# Mutating a minibinder against a Bacillota glyoxalase

The target is a glyoxalase from Bacillota, or possibly one domain of it.

Target sequence: MIESIITFFQCLSLETVHRFYHDCLGLELLKDQGVCRIYKTLSGAVGFCTHLERTSSSNIICFVLKDRQTVDEYYEKVRDFGIEILTKPTEKEEFAIYQFFANDMEGNKVEFQCFL

Starting binder: QLATREELAEMLDVLLDAIYEARRRGSPNVALYFRAHMRVVRALRDPRRPISRESLERLAAAVERGDYDEIVRFLRQ

The predicted pose of the binder on its target:
Amino acid sequence: MIESIITFFQCLSLETVHRFYHDCLGLELLKDQGVCRIYKTLSGAVGFCTHLERTSSSNIICFVLKDRQTVDEYYEKVRDFGIEILTKPTEKEEFAIYQFFANDMEGNKVEFQCFL
Amino acid sequence: QLATREELAEMLDVLLDAIYEARRRGSPNVALYFRAHMRVVRALRDPRRPISRESLERLAAAVERGDYDEIVRFLRQ
């Protein structure tokens, strides 16, 4: 049985990754592998590595949050950190979610959502 | 002449430090440093969006002396 998932992305700077995913978002550093760092959520992880080639930018890193209030709290935290918000929190009826988008400091599109 | 990847990477480090200092001070100009940082990231990721060495040197000098008007001019290019 598959117990978890880790998705790896290319990055330019492990320090920039750390300032966004750990310092801004509060994700725990699960592992530091030298050229890679892995950041943990409750049910999975995201990894960033300097030695990878960058793939297509069509991917979205989506963080699922508990409820609307938590989405709004993350919106304020990300905005107050200085990150440019791509879209403000809004309902997407066709997907039954409440969400907003931002770029991380590496140029990855990040979504913060809760299911309604 | 275009800035090299090494020069761009060094500028990312300079801008990351400037962001930390601007946030620590509560500077209203922290957004300018974030935008400059993202512009340099774009140059590293997209060969169609290079930065000339001259422009990068002007940005580095502007960041060092806190010349926000020059940072805005850089971002308008």

Every binding outcome here is judged from a predicted structure, so structures and outcomes alike are computed, not measured.

## Step 1: Positions 23 and 38

The binder takes tyrosine in place of Arg23 (helix 1) and aspartate in place of Met38 (helix 2). Arg23 hydrogen-bonds to the target backbone at Asp80 and Phe81 and rests against Phe81, while Met38 lies against target Met105 and Gly107.

With these mutations, the complex is predicted to form far less readily, so the starting binder remains the working design. No reliable binding arrangement emerges. A carboxylate beside nonpolar target Met105 is plausibly costly, but either mutation could be responsible.

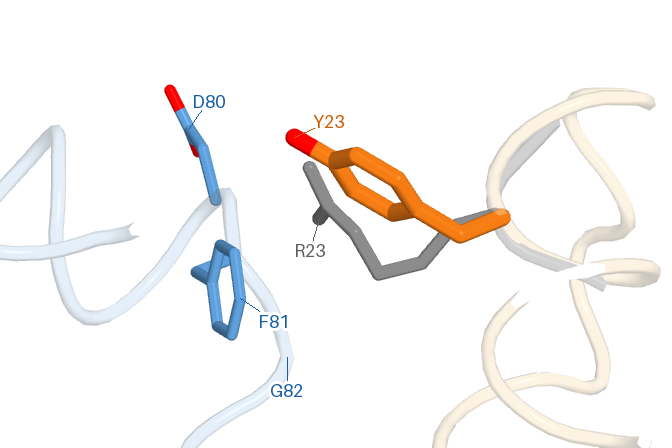
Tyrosine in place of binder Arg23, overlaid on the earlier pose, with the old side chain gray, the new one orange and target Asp80, Phe81 and Gly82 blue. Here and below, any dashes link polar atoms that lie close in one sampled model; the text goes by what most predictions agree on, which may be fewer bonds.

## Step 2: Positions 31 and 34

Binder helix 2 takes proline in place of Ala31 and threonine in place of Phe34. Ala31 has no consistent target contact, and Phe34 covers target Phe81, Gly82, Ile83 and Met105.

The pair greatly strengthens predicted binding and enters the working design. Pro31 meets target Phe81, while Thr34 hydrogen-bonds to that residue's backbone and keeps the old contacts except Ile83. Binder Val30 also reaches target Phe81, and binder Arg23 trades its backbone bond at target Phe81 for one at target Asp23. A small hydroxyl side chain may suit this exposed backbone, though the two mutations' shares are not separated.

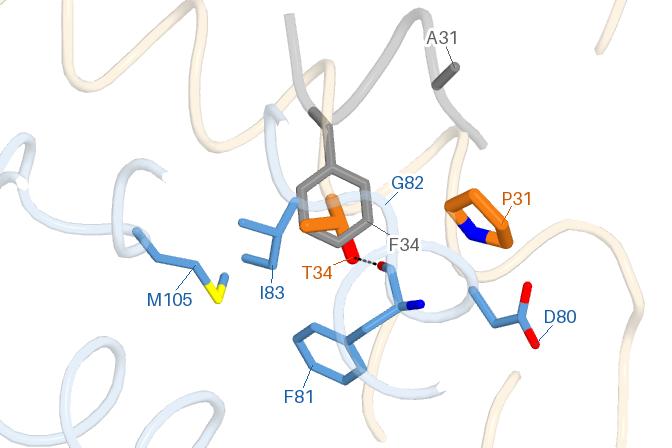
Threonine in place of binder Phe34 and proline in place of Ala31, with target Asp80 to Ile83 and Met105.

## Step 3: Position 37

The mutation is arginine in place of binder His37, a helix 2 residue that hydrogen-bonds to target Thr16 and touches target Met105.

Once it is made, the binder is expected to grip far more loosely than the working design, and histidine stays. The variant cannot be placed on the target with confidence. A long, positive side chain may fit poorly between target Thr16 and Met105.

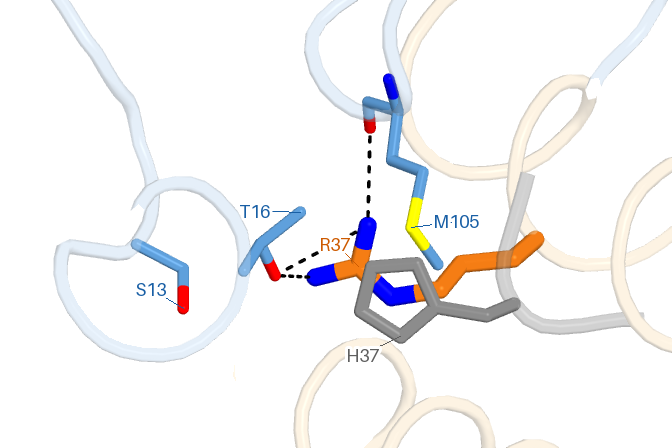
Arginine in place of binder His37, with target Ser13, Thr16 and Met105.

## Step 4: Positions 37 and 38

This step puts aspartate in place of binder His37 and glutamine in place of Met38. His37 spans target Thr16 and Met105, and Met38 now contacts target Ile83, Glu84, Asn103 and Met105.

The modelled complex forms far less readily, and both mutations are dropped. The binding geometry is uncertain. Two strongly polar groups may give poor cover to the nonpolar surface around target Met105.

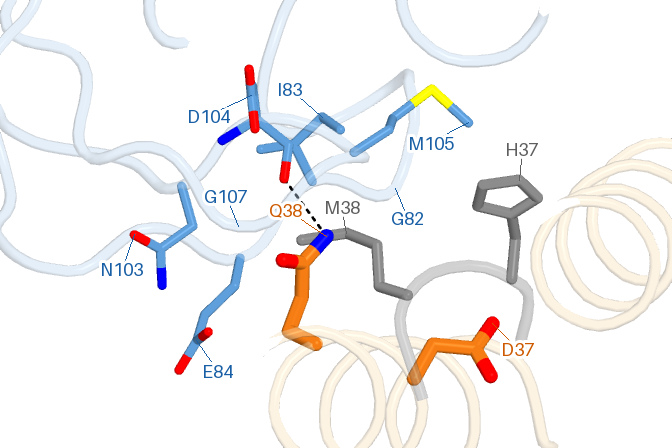
Glutamine in place of binder Met38 and aspartate in place of His37, near target Ile83, Glu84, Asn103 and Met105.

## Step 5: Positions 42 and 44

Late in helix 2, the binder takes histidine in place of Arg42 and tryptophan in place of Leu44. Arg42 forms a salt bridge with target Glu84, and Leu44 leans on target Leu12.

The pair sharply weakens predicted binding and is discarded. His42 makes no lasting contact, while Trp44 spreads over target Gln10, Cys11, Leu12 and Arg54. The binder shifts, gaining contacts through its Arg5 and Ala9 but losing the hydrogen bonds from its Arg23 and Thr34. The new contacts apparently cannot repay those bonds and the salt bridge.

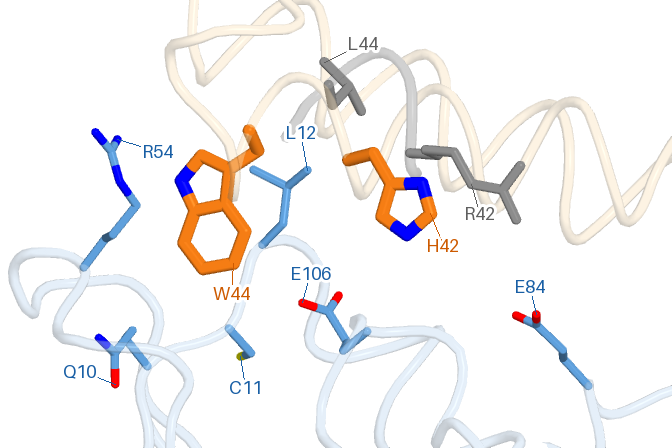
Tryptophan in place of binder Leu44 and histidine in place of Arg42, near target Gln10, Leu12, Arg54 and Glu84.

## Step 6: Position 45

The mutation is lysine in place of binder Arg45. This helix 2 arginine hydrogen-bonds to target Gln10, touches target Leu12 and the like-charged Arg54, and holds target Glu106 by a salt bridge and a backbone hydrogen bond.

With lysine, the predicted grip is far looser, so arginine stays. Lys45 keeps the links to target Glu106 and Leu12, and its backbone bonds to target Arg54. However, the Gln10 bond and Arg54 packing disappear, and binder Val30 leaves target Phe81. Charge alone seems insufficient, perhaps because arginine's broad guanidinium can engage more partners at once.

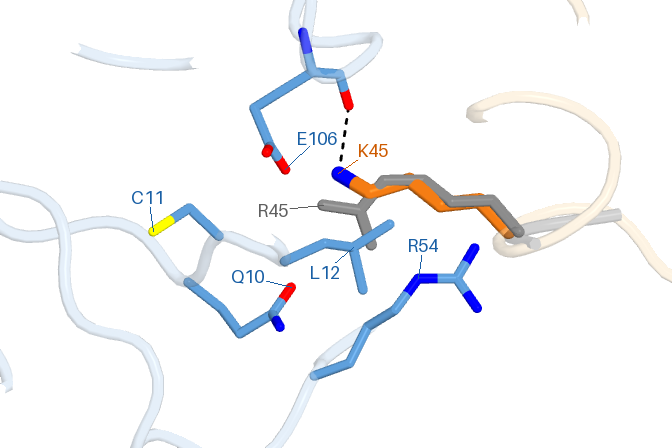
Lysine in place of binder Arg45, with target Gln10, Leu12, Arg54 and Glu106.

## Step 7: Positions 31 and 37

The binder takes serine in place of Pro31, which sits against target Phe81, and threonine in place of His37, which contacts target Thr16 and Met105.

After these mutations, the complex is expected to form far less readily, and neither is kept. No dependable pose appears. Losing proline's rigidity or histidine's hydrogen bond could matter, but this step cannot distinguish them.

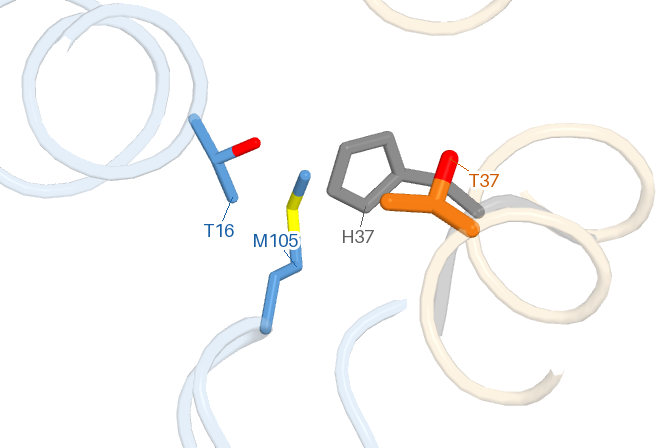
Threonine in place of binder His37, with target Thr16 and Met105.

## Step 8: Position 38

The mutation is isoleucine in place of binder Met38, whose flexible chain touches target Ile83, Glu84, Asn103 and Met105.

Isoleucine strengthens predicted binding and joins the working design. It contacts only the nonpolar pair, target Ile83 and Met105. Elsewhere, the backbone of binder Leu16 gains a hydrogen bond to target Arg19, and binder Arg35 reaches target Gly82. A compact, branched hydrophobe may let both helices settle more closely.

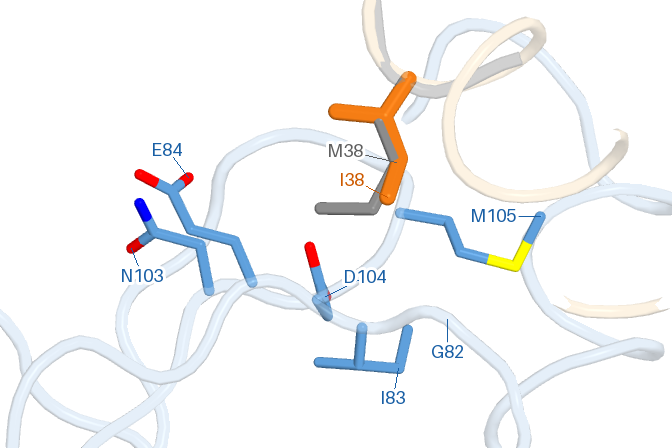
Isoleucine in place of binder Met38, with target Gly82 to Glu84 and Asn103 to Met105.

## Step 9: Positions 19 and 25

Binder helix 1 takes tryptophan in place of Ile19 and glutamine in place of Arg25. Ile19 touches target Phe81, and Arg25 has no regular partner on the target.

Once both are made, the modelled grip is much looser, and the working design stands. Trp19 reaches target Arg19, Asp23 and Phe81, but binder Leu16 and Arg23 lose their hydrogen bonds to the target. The bulky ring may displace its neighbours, although an effect of Gln25 is not excluded.

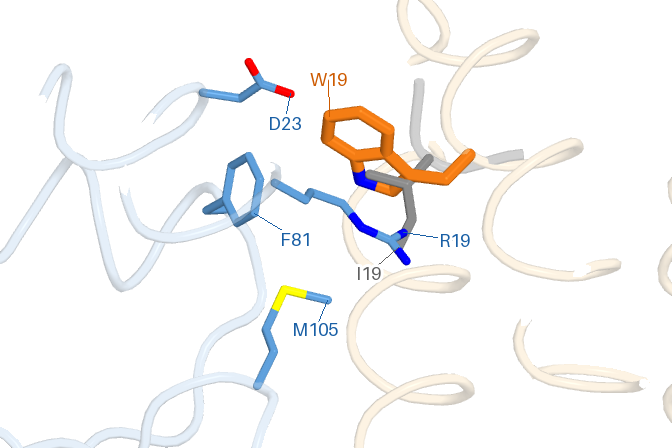
Tryptophan in place of binder Ile19, with target Arg19, Asp23, Phe81 and Met105.

## Step 10: Positions 16 and 19

This step combines aspartate in place of binder Leu16 with tryptophan in place of Ile19. Leu16 lies along the target helix at Glu15, Thr16 and Arg19, while Ile19 meets target Phe81.

The complex is predicted to form far less readily, and the pair is set aside. Asp16 makes a salt bridge with target Arg19, and Trp19 touches target Arg19 and Phe81. Binder Arg23 again loses its hydrogen bond, and both it and Val30 leave target Phe81. Tryptophan, shared with step 9, is the likelier cause but is not tested alone.

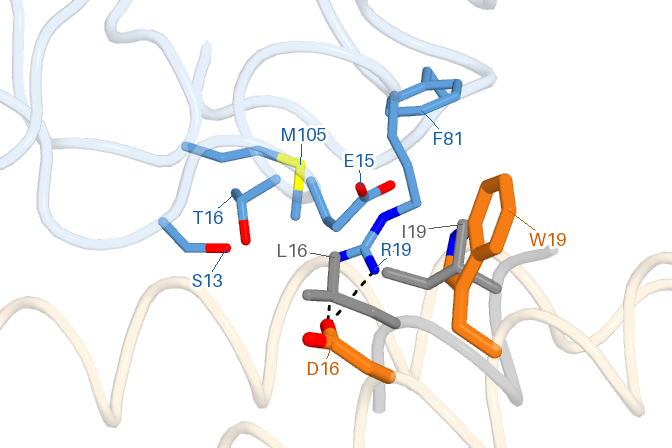
Aspartate in place of binder Leu16 and tryptophan in place of Ile19, near target Glu15, Thr16, Arg19 and Phe81.

## Step 11: Positions 23 and 38

The binder takes tyrosine in place of Arg23 and leucine in place of Ile38. Arg23 rests on target Asp23 and Phe81, bonding to the Asp23 backbone, and Ile38 covers target Ile83 and Met105.

Together they greatly weaken computed binding, and neither carries forward. Tyr23 preserves the hydrogen bond and the Phe81 contact, but Leu38 exchanges both nonpolar partners for target Glu84. This suggests that shape matters at position 38, though tyrosine may share the blame.

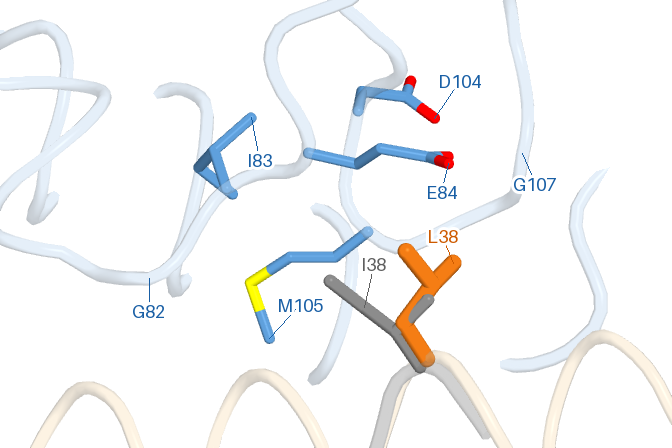
Leucine in place of binder Ile38, near target Ile83, Glu84 and Met105.

## Step 12: Positions 34 and 37

Isoleucine goes in place of both binder Thr34 and His37. Thr34 hydrogen-bonds to the target's Phe81 backbone, His37 bonds to target Thr16, and both touch target Met105.

The resulting binder is expected to hold on far more loosely and is dropped. Its position on the target is unresolved. Isoleucine branches like threonine but lacks the hydroxyl, so the loss of side-chain hydrogen bonding is a plausible cause.

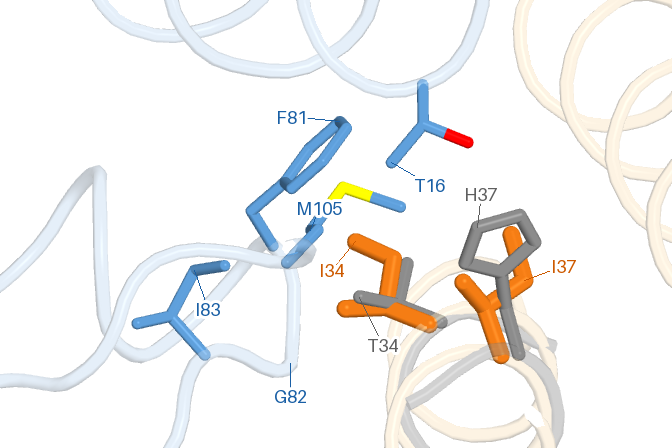
Isoleucine in place of binder Thr34 and His37, overlaid on the earlier pose near target Thr16, Phe81 and Met105.

## Step 13: Positions 31 and 34

Alanine in place of binder Pro31 and phenylalanine in place of Thr34 restore two starting residues. Pro31 now only grazes target Asp80, Phe81 and Gly82, while Thr34 bonds to the target's Phe81 backbone.

With this reversal, the modelled complex forms far less readily, so Pro31 and Thr34 stay. No convincing arrangement emerges. The result agrees with step 2 and suggests that Ile38 cannot stand in for this pair.

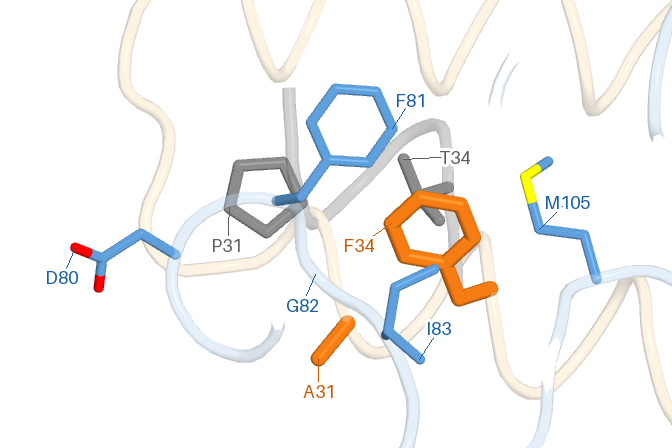
Phenylalanine in place of binder Thr34 and alanine in place of Pro31, with target Asp80 to Ile83 and Met105.

## Step 14: Positions 31 and 35

The binder takes glycine in place of Pro31 and methionine in place of Arg35. Pro31 brushes target Asp80 to Gly82, and Arg35 lies against target Gly82.

The mutations strongly weaken predicted binding and are discarded. Both new residues keep the old contacts, although binder Val30 loses target Phe81. The contacts hardly explain so large a drop; glycine's flexibility or the lost charge might contribute.

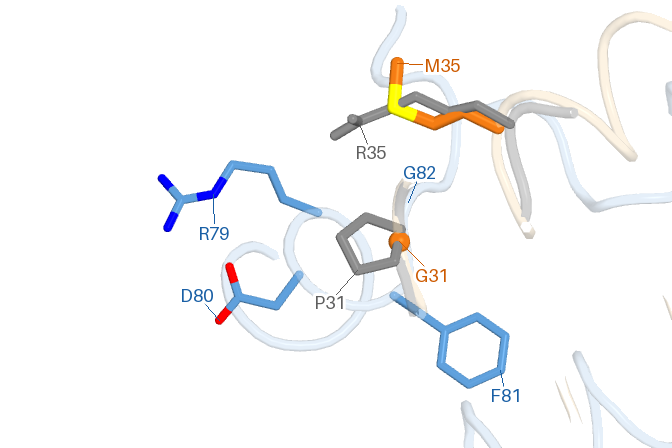
Glycine in place of binder Pro31 and methionine in place of Arg35, with target Arg79 to Gly82.

## Step 15: Positions 16 and 37

This step pairs aspartate in place of binder Leu16 with threonine in place of His37. Leu16 touches target Glu15, Thr16 and Arg19, while His37 bonds to target Thr16 and contacts target Met105.

Once both are made, the binder is predicted to grip more tightly, and it becomes the working design. Asp16 forms a salt bridge with target Arg19 despite the nearby negative charge of target Glu15, and Thr37 rests on target Met105. Binder Ile19 gains target Arg19, while binder Ile38 loses target Ile83. The salt bridge may drive the gain, though neither mutation is isolated. Their poor showings in steps 7 and 10 probably reflect the residues accompanying them there.

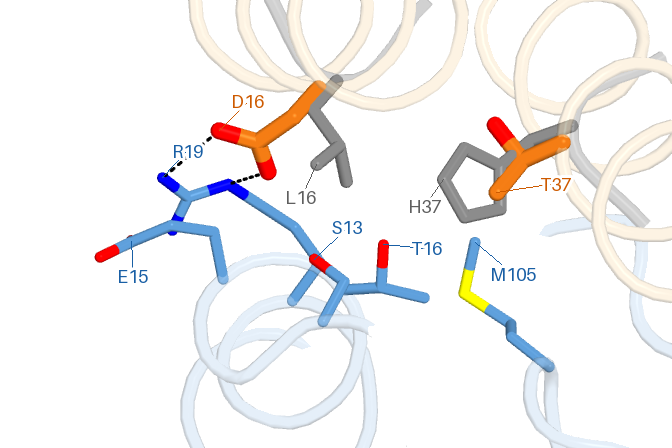
Aspartate in place of binder Leu16 and threonine in place of His37, near target Glu15, Thr16, Arg19 and Met105.

## Step 16: Positions 30 and 45

Binder helix 2 takes phenylalanine in place of Val30 and methionine in place of Arg45. Val30 touches target Phe81, and Arg45 engages target Gln10, Leu12, Arg54 and Glu106.

The complex is expected to form much less readily, leaving the working design unchanged. No trustworthy pose is found. Methionine cannot reproduce arginine's polar network, consistent with step 6, and the larger ring at position 30 may add crowding.

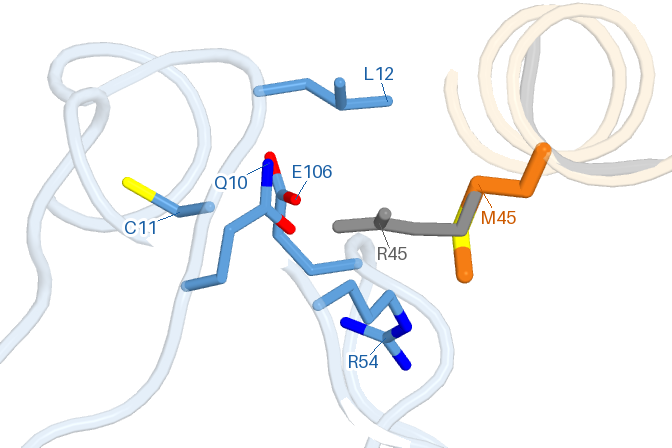
Methionine in place of binder Arg45, overlaid on the earlier pose near target Gln10, Leu12, Arg54 and Glu106.

## Step 17: Positions 12 and 38

The binder takes alanine in place of its own Leu12, which skims target Ser13 from helix 1, and aspartate in place of Ile38, which contacts target Met105.

The pair greatly weakens modelled binding and is not kept. The binder has no well-defined placement. As in step 1, a charge beside target Met105 is a reasonable suspect, though aspartate comes with a second mutation both times.

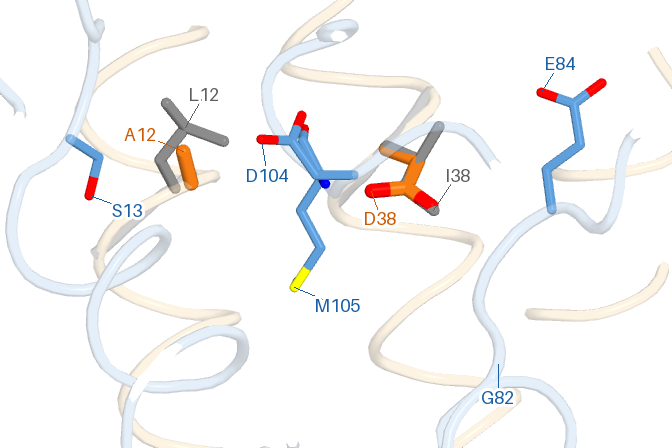
Aspartate in place of binder Ile38 and alanine in place of binder Leu12, overlaid on the earlier pose near target Ser13, Glu84 and Met105.

## Step 18: Position 31

The mutation is glutamate in place of binder Pro31, which makes only glancing contact with target Asp80, Phe81 and Gly82.

With glutamate, the predicted grip is far looser, and proline stays. Glu31 finds no stable partner, and the binder shifts, losing packing between its Asp16 and target Arg19 and between its Ile19 and target Phe81. Proline may shape the early part of helix 2, which would fit the losses in variants carrying serine, alanine and glycine. Repulsion from target Asp80 could add to this.

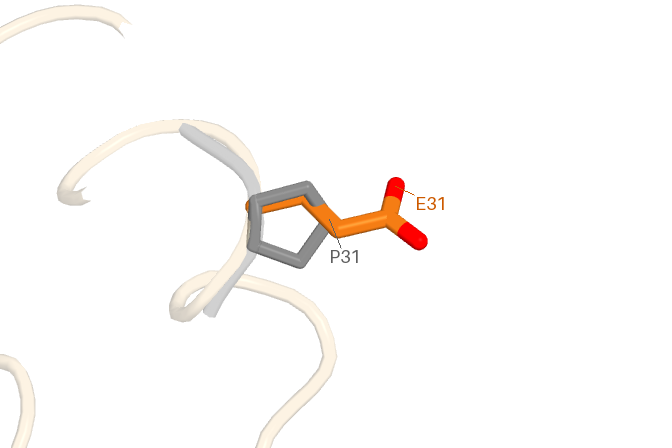
Glutamate in place of binder Pro31, with the old binder overlaid on the new pose and no target residue near enough to draw.

## What this target wants from a binder

The best design comes from step 15 and is predicted to bind far better than the start. It carries Pro31 and Thr34 from step 2, Ile38 from step 8, and Asp16 and Thr37 from step 15.

Final binder: QLATREELAEMLDVLDDAIYEARRRGSPNVPLYTRATIRVVRALRDPRRPISRESLERLAAAVERGDYDEIVRFLRQ

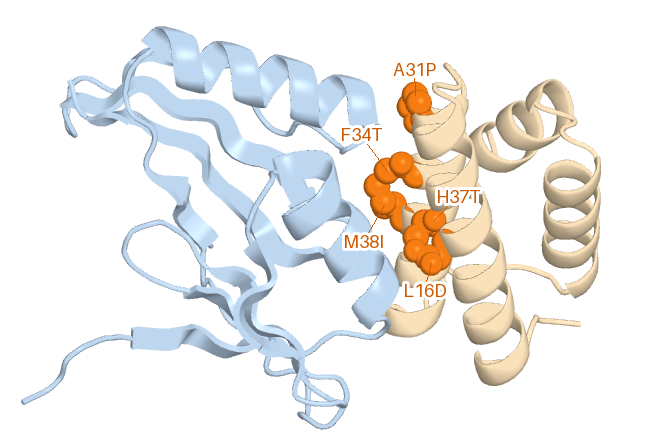
The final complex, with the target pale blue, the binder pale orange and side chains that differ from the start as orange spheres.

Around target Phe81, Gly82 and Met105, the predictions favor compact side chains on binder helix 2. Thr34 offers a hydroxyl to the target backbone, Val30 meets target Phe81, and Thr37 and Ile38 cover target Met105. Proline is preferred at binder position 31 despite little contact, probably for its rigidity. Further along, binder Leu44 rests on target Leu12, and binder Arg45 links target Gln10 and Glu106.

On binder helix 1, the favored arrangement has Asp16 paired with target Arg19, binder Ile19 and Tyr20 against that same arginine, and binder Arg23 bonded to the target's Asp23 backbone.

Single mutations support Pro31, Ile38 and Arg45 most directly, and argue against glutamate at binder position 31, arginine at 37 and lysine at 45. Less certainly, because they come in paired mutations, the predictions also disfavor tryptophan at 19 or 44, larger hydrophobes at 34, and aspartate, glutamine or leucine at 38. Bulk that adds contacts while displacing existing hydrogen bonds is expected to weaken binding to this target.